The target is a reverse transcriptase zinc-binding domain-containing protein from Absidia glauca, possibly just one domain of it.

Target sequence: MWYKAMLQKLPTRLLFHQMGIIDSPACLLCRADIEDMDHLLATCSIRWEIWVSALSLYYPDLSFVPSDILTTIQLFPIPSSILNHKRFYTILSTIQWCIWKAYWNFVFDRQPVRLPAILKTVITNVSVLLSPALDTGD

The site combines the target's first two dozen residues with a helix bearing Trp97, Trp100, Lys101, Trp104, Phe108 and Asp109. The binder is a 76-residue, three-helix miniprotein.

Starting sequence: QSFEEELKEMLDDIVRYLMQAKNKKNLYKNFKKYFDEMLEDFVKEAGDDKEAIRIMKKHLEEALEKIKEIDKEANN

Predicted starting complex, target first:
């Protein structure tokens, strides 16, 4: 769904700050750290809570750290316990999309980050992407 | 959701954010460079997928036109 070229070039608050567009590079969600690319993708405490919760829906017996997400984006090896790489990439890209939309809903519409609602959206979107024939009324 | 729909939504969010920025100087110049770099990397990744490249080009150009209009308004 999302290409790695897009994920590596998402505009961050650090980038906007370097361009002079905003006065502070601090993350608007956690308010504790600079929003660089690693933070936008995974290491934000708010975003990481979403990652852990969403991944546990599909990989309940695995433990992940932020570097697992960041290395997958940089074409490093997928963890050896993951057998279906296409399914894994689909799940990761769906989670990233949902985090991206939750961020902008927070920024534009003052909607707080609501973990249960985000997880429902992840489940719905993954279901559509992994089993489109099964979703057509079988 | 399709790749095209998600790409458009992502770019619309960026444009909307830039419309609300307090400092809007040089937006077109900066984002032209930034989007050209993204497109270059995307072409390498997409390979023979000419339709994906066409979609990416189309929406980056549309977003740049909107950013160009923001720059013009900021000079008034």
């Amino acid at each position: 769904m999302w290409y790695k070229a897009m994920l590596q070039k998402l505009p961050t608050r650090l980038l906007f700050h370097q361009m002079g567009i905003i006065d502070s590079p601090a993350c608007l969600l956690c308010r504790a750290d600079i929003e660089d690319m690693d933070h936008l993708l995974a290491t934000c405490s708010i975003r990481w809570e979403i990652w852990v919760s969403a991944l546990s829906l599909y990989y309940p017996d695995l433990s992940f750290v932020p570097s697992d997400i960041l290395t997958t984006i940089q074409l490093f090896p997928i963890p050896s316990s993951i057998l279906n790489h296409k399914r894994f990439y689909t799940i990761l890209s769906t989670i990233q999309w949902c985090i991206w939309k939750a961020y902008w809903n927070f920024v534009f519409d003052r909607q707080p980050v609501r973990l249960p609602a985000i997880l429902k959206t992840v489940i719905t979107n993954v279901s559509v992407l992994l089993s489109p024939a099964l979703d057509t009324g079988d | 959701q399709s790749f095209e729909e998600e790409l458009k939504e992502m770019l619309d969010d960026i444009v909307r954010y830039l419309m609300q920025a307090k400092n809007k100087k040089n937006l077109y110049k900066n984002f032209k460079k930034y989007f050209d770099e993204m497109l270059e990397d995307f072409v390498k990744e997409a390979g023979d997928d000419k339709e994906a490249i066409r979609i990416m080009k189309k929406h980056l150009e549309e977003a740049l036109e909107k950013i160009k209009e923001i720059d013009k308004e900021a000079n008034n």

None of these binders has been made or assayed, so all structures and outcomes are computed. Each design modifies the best one so far, called the parent, and every substitution is in the binder.

## Design 1: position 16

Problem: What does Arg16→Ile do?

Solution: Predicted binding is weaker, so the parent stays. Both side chains touch target Phe108, but uncharged isoleucine loses the salt bridge to target Asp109, the likely cost.

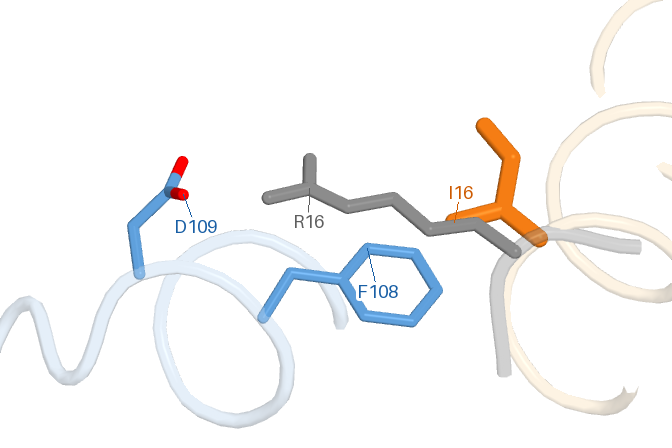
Arg16→Ile beside target Phe108 and Asp109, with the old side chain gray, the new one orange and target residues blue. Only one of the repeated predictions is pictured each time, with dashes for its possible hydrogen bonds; the description keeps to bonds found in a majority of the models.

## Design 2: position 3

Problem: How does Phe3→Trp fare?

Solution: Computed binding barely moves, and the parent stands. The larger ring in helix 1 keeps target Tyr3 but leaves target Met6, which binder Leu7 now meets, perhaps compensating.

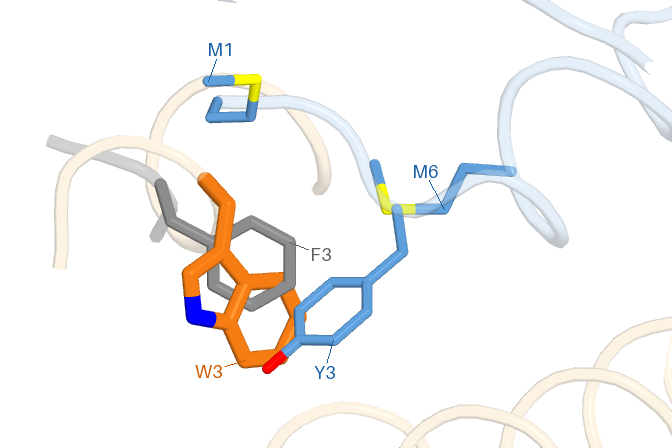
Phe3→Trp with target Met1, Tyr3 and Met6.

## Design 3: positions 6 and 61

Problem: What follows from Glu6→Gln with Glu61→Asp?

Solution: Computed binding goes up, making this the parent. Gln6 stays against target Trp97 and leaves target Met1; position 61, in helix 3, has no lasting target contact. A neutral amide may suit the aromatic surroundings better than a charge, but neither substitution is tested alone.

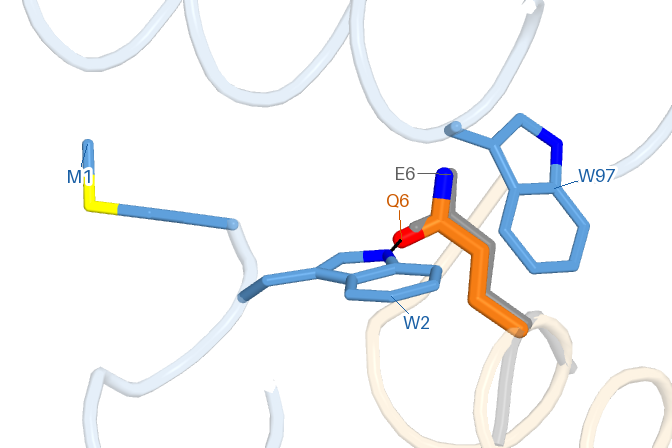
Glu6→Gln with target Met1, Trp2 and Trp97.

## Design 4: position 30

Problem: Does Asn30→Trp matter?

Solution: It is predicted to be harmless, with no gain, and is not kept. From helix 2, tryptophan reaches target Leu15 as well as Met19. Possibly offsetting this, binder Gln20 leaves target Phe108 and binder Tyr34 loses its hydrogen bond to target Leu10.

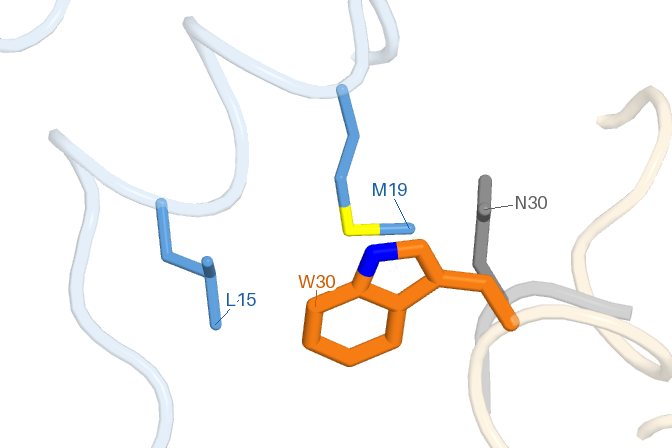
Asn30→Trp with target Leu15 and Met19.

## Design 5: positions 3 and 52

Problem: How do Phe3→Tyr and Ala52→Leu fare together?

Solution: They are expected to hurt and are dropped. The new tyrosine trades target Tyr3 and Met6 for Trp2, Leu129 and a hydrogen bond to Ser93. Leu52 also reaches target Trp2. Binder Phe42 and Glu45 lose target Tyr3, and Glu45 its bond to target Lys4, suggesting that new contacts displace more useful ones.

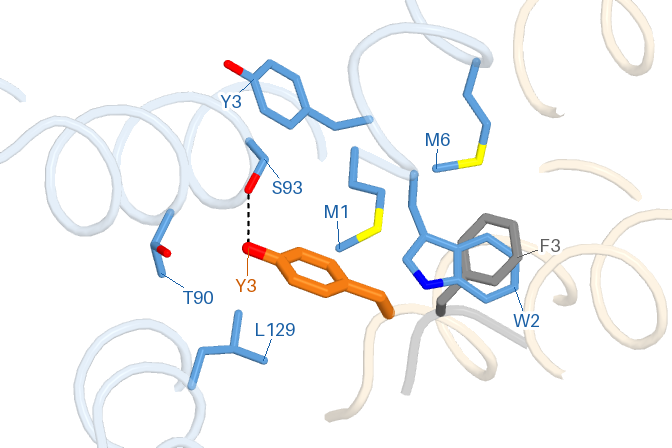
Phe3→Tyr with target Met1, Trp2, Tyr3, Met6, Thr90, Ser93 and Leu129.

## Design 6: positions 10 and 45

Problem: What comes of Met10→Phe plus Glu45→Asp?

Solution: Computed binding goes down; the parent remains. Rigid phenylalanine keeps target Met6, Leu10 and Trp100 but swaps Trp2 for Pro11. The shorter Asp45 still bonds to the backbone of target Ala5 but loses Tyr3 and Lys4. Either could be responsible.

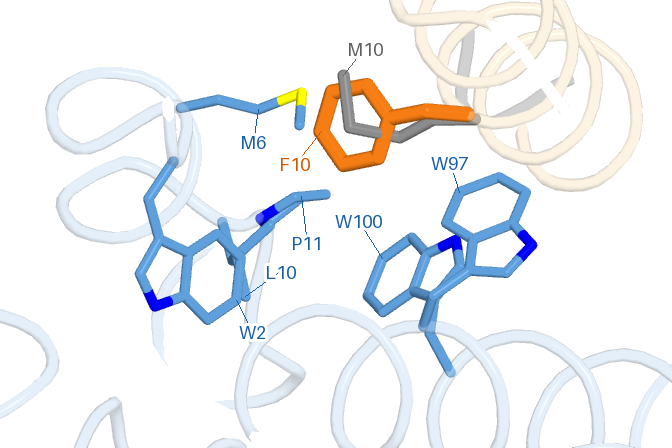
Met10→Phe with target Trp2, Met6, Leu10, Pro11, Trp97 and Trp100.

## Design 7: positions 7 and 16

Problem: What about Leu7→Phe with Arg16→Glu?

Solution: Predicted binding is much weaker, and both are discarded. Phe7 gains contact with target Trp2 and Met6, while binder Phe3 loses that methionine. Glu16 still touches target Phe108 but puts negative charge near target Asp109. Repulsion, crowding or both may contribute.

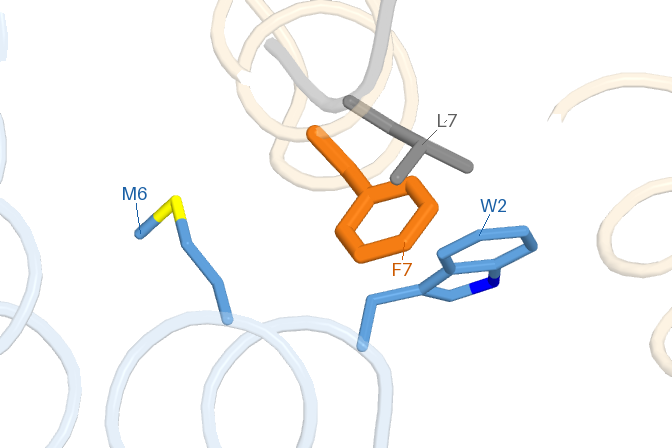
Leu7→Phe with target Trp2 and Met6.

## Design 8: positions 13 and 16

Problem: What happens with Asp13→Gln and Arg16→Ile?

Solution: The pair is predicted to be harmful and is set aside. Neutral Gln13 keeps a hydrogen bond to target Trp100 but loses Phe108 and the salt bridge to Lys101. Ile16 still meets target Phe108; since it lowers predicted binding alone, Gln13's share is unclear.

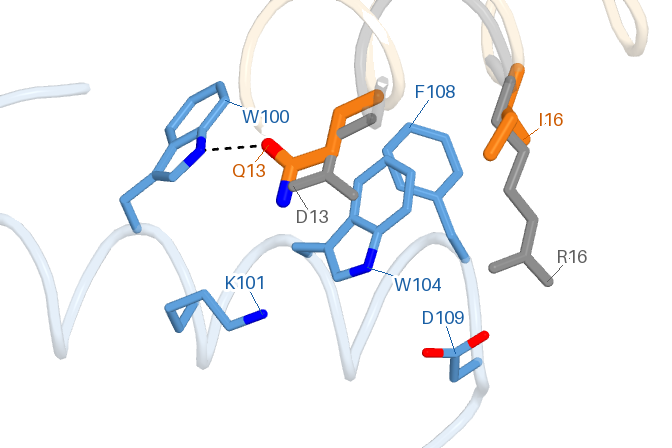
Asp13→Gln and Arg16→Ile with target Trp100, Lys101, Trp104, Phe108 and Asp109.

## Design 9: position 34

Problem: What is the effect of Tyr34→His?

Solution: Predicted binding is stronger, and this becomes the parent. Histidine, in helix 2, keeps target Leu15 and the backbone hydrogen bond to Lys9, losing the one to Leu10. Binder Met38 gains target Met6 and binder Phe31 gains target Pro11, so the smaller ring may let its neighbors settle closer.

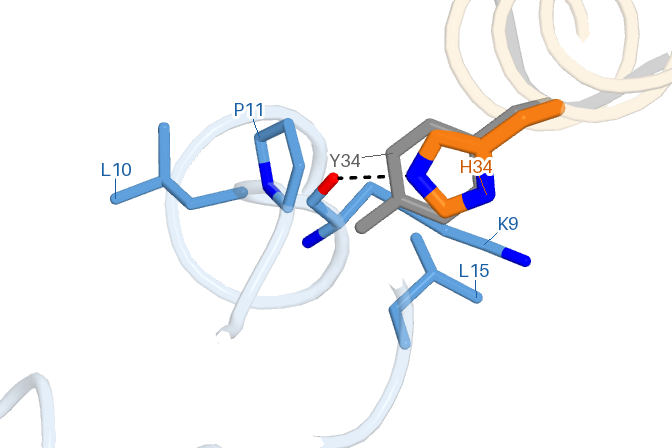
Tyr34→His with target Lys9, Leu10, Pro11 and Leu15.

## Design 10: positions 17 and 37

Problem: Where do Tyr17→Phe and Glu37→Asn lead?

Solution: They are expected to help, and both are carried forward. Phe17 remains among target Phe16, Ile22, Trp104 and Phe108, giving up Val107 and a hydrogen bond to Arg13. Asn37 forfeits a salt bridge to target Lys9. This oily patch may prefer a ring without a hydroxyl, though lost contacts hardly explain the gain and neither substitution is isolated.

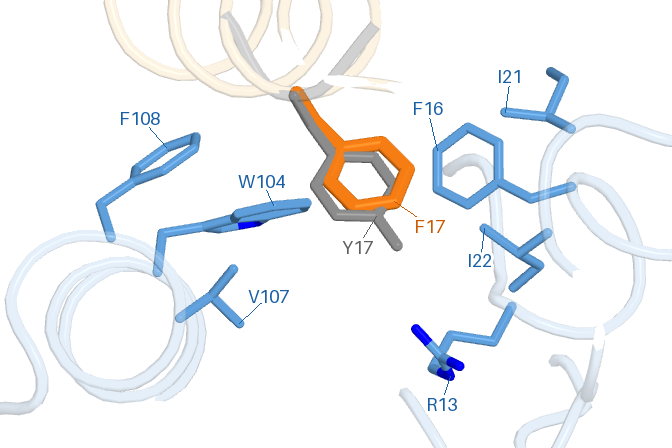
Tyr17→Phe with target Arg13, Phe16, Ile21, Ile22, Trp104, Val107 and Phe108.

## Design 11: positions 16 and 38

Problem: How does Arg16→Leu with Met38→Ile compare?

Solution: Computed binding goes down, so neither is kept. Leu16 cannot form the salt bridge to target Asp109, and the shorter, branched Ile38 retains target Lys9 but not Met6. Both losses plausibly count.

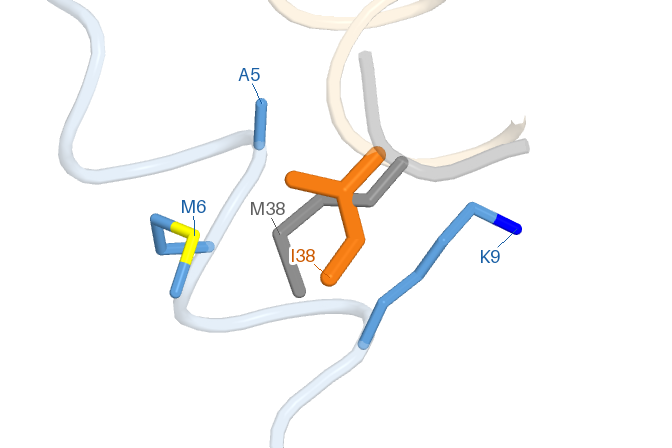
Met38→Ile with target Ala5, Met6 and Lys9.

## Design 12: position 25

Problem: What does Lys25→Ser change?

Solution: Predicted binding is essentially unchanged, as is the parent. Neither side chain at this loop position makes lasting contact with the target.

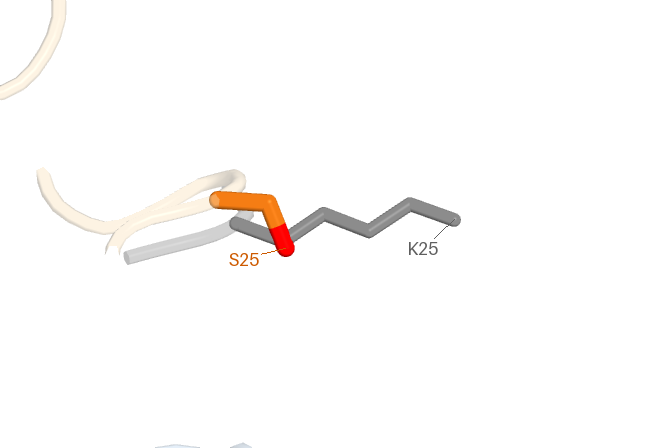
Lys25→Ser, with no target residue near enough to draw.

## Design 13: position 34

Problem: What does His34→Tyr do in the current parent?

Solution: It is expected to hurt, so histidine stays. Both rings contact target Lys9 and Leu15 similarly, but binder Met38 loses target Met6. This mirrors design 9, supporting an indirect effect of ring size.

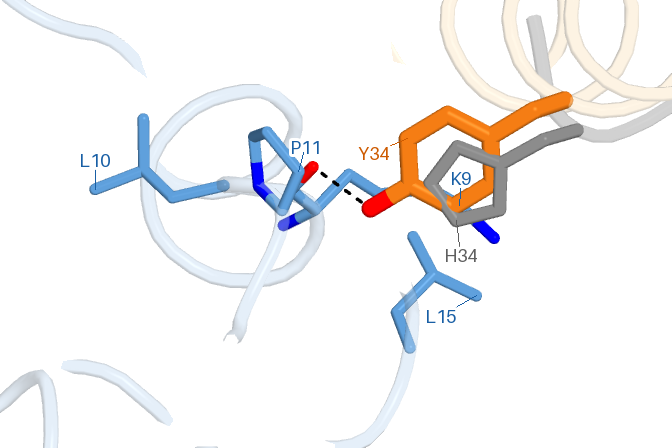
His34→Tyr with target Lys9, Leu10, Pro11 and Leu15.

## Design 14: positions 7 and 49

Problem: What results from Leu7→Gly and Asp49→Met?

Solution: Predicted binding is weaker; the parent holds. Glycine all but loses target Met6 and may loosen helix 1, where Gln1 and Gln6 lose hydrogen bonds to target Trp97 and Trp2. Met49 reaches target Met1 from a loop, apparently without making up the difference.

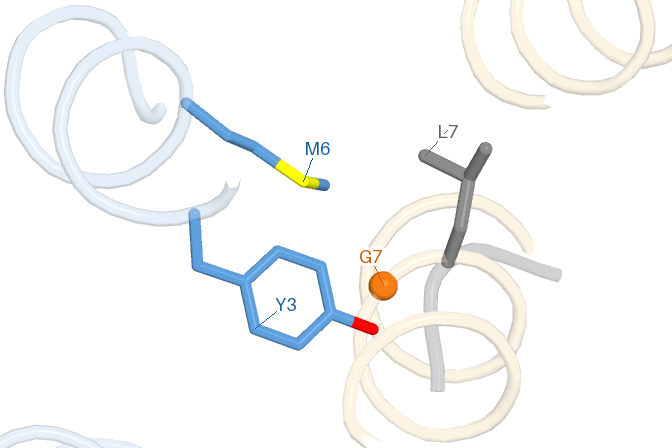
Leu7→Gly with target Tyr3 and Met6.

## Design 15: positions 10 and 45

Problem: How do Met10→Pro and Glu45→Tyr perform?

Solution: Computed binding goes down sharply, and both are dropped. Proline gains target Trp97 but loses Trp2 and Leu10, and probably distorts helix 1. Tyr45 touches only target Ala5, without glutamate's hydrogen bonds to the target backbone.

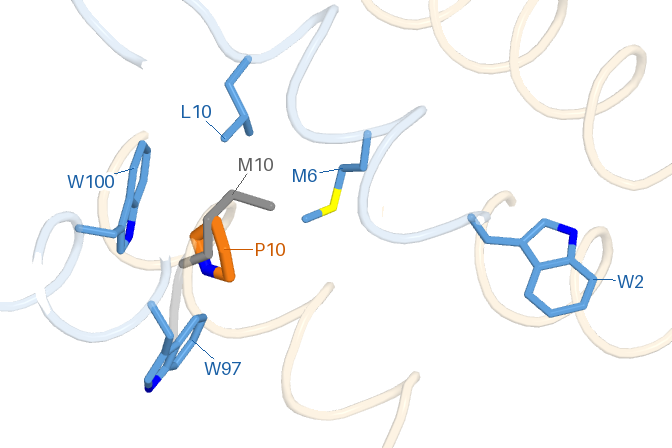
Met10→Pro with target Trp2, Met6, Leu10, Trp97 and Trp100.

## Design 16: positions 16 and 27

Problem: What do Arg16→His and Leu27→Pro bring?

Solution: Together they are predicted to be harmful, leaving the parent in place. His16 keeps target Phe108 without the Asp109 salt bridge. Pro27, in helix 2, only grazes target Ile21, which binder Phe31 also loses. Either substitution could account for the decline.

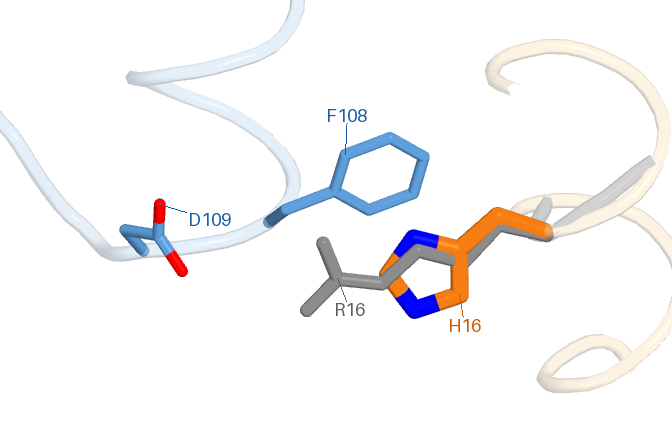
Arg16→His with target Phe108 and Asp109.

## Design 17: positions 4 and 20

Problem: Do Glu4→Asp and Gln20→Arg make a difference?

Solution: Computed binding stays about level, and neither is adopted. Position 4 has no steady target contact. The long Arg20 lies against target Phe108, but binder Asp13 leaves that ring, perhaps an even trade.

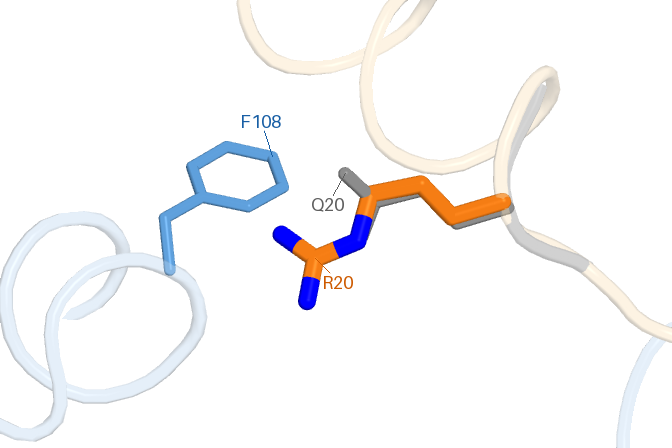
Gln20→Arg with target Phe108.

## Design 18: positions 18 and 31

Problem: What follows Leu18→Arg with Phe31→Leu?

Solution: Predicted binding is far weaker, so the parent stays. Arg18 still touches target Ile21 but brings charge to a nonpolar spot. The smaller Leu31 loses target Ile21 and only brushes Phe16 and Met19. Both plausibly spoil this hydrophobic patch.

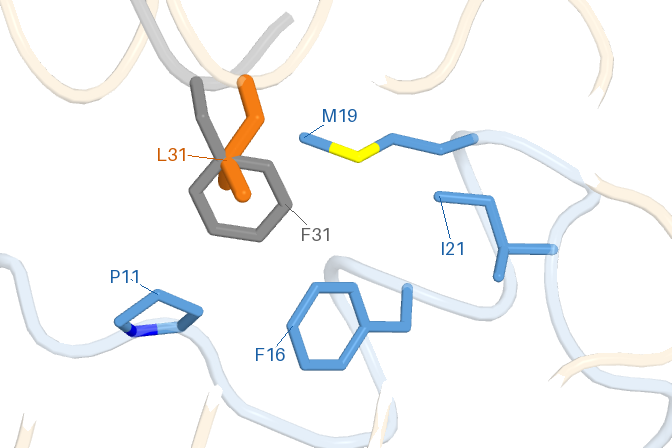
Phe31→Leu with target Pro11, Phe16, Met19 and Ile21.

## What the target wants

Design 10 is the best overall, combining Glu6→Gln, Tyr17→Phe, Tyr34→His, Glu37→Asn and Glu61→Asp. Its modelled interface is confident, and its predicted binding is far stronger than at the start.

Final sequence: QSFEEQLKEMLDDIVRFLMQAKNKKNLYKNFKKHFDNMLEDFVKEAGDDKEAIRIMKKHLDEALEKIKEIDKEANN

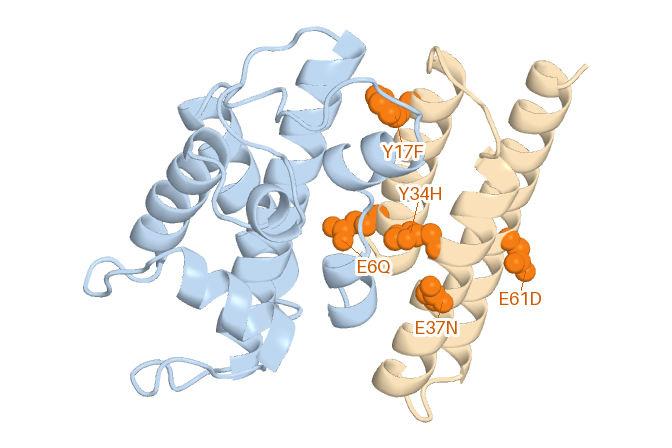
The final complex, with the target pale blue, the binder pale orange and side chains that differ from the start as orange spheres.

In binder helix 1, the predictions favor nonpolar Phe3 and Leu7 against target Met6, flexible Met10 beside target Trp2 and Trp100, and aromatic Phe17 among target Phe16, Ile22, Trp104 and Phe108. They also favor complementary charges: binder Asp13 for target Lys101, and binder Arg16 for target Asp109.

In helix 2, they favor binder Leu27 and Phe31 covering target Ile21, compact His34 at target Lys9, Met38 reaching target Met6, and Glu45 long enough to bond to the backbone of target Lys4 and Ala5. The clearest evidence concerns Arg16 and His34; most other preferences come from paired substitutions.

The predictions argue against replacing Arg16, putting proline or glycine in the contacting helices, and shrinking or charging the hydrophobic side chains facing target Ile21. Extra bulk that merely trades one contact for another brings no predicted gain.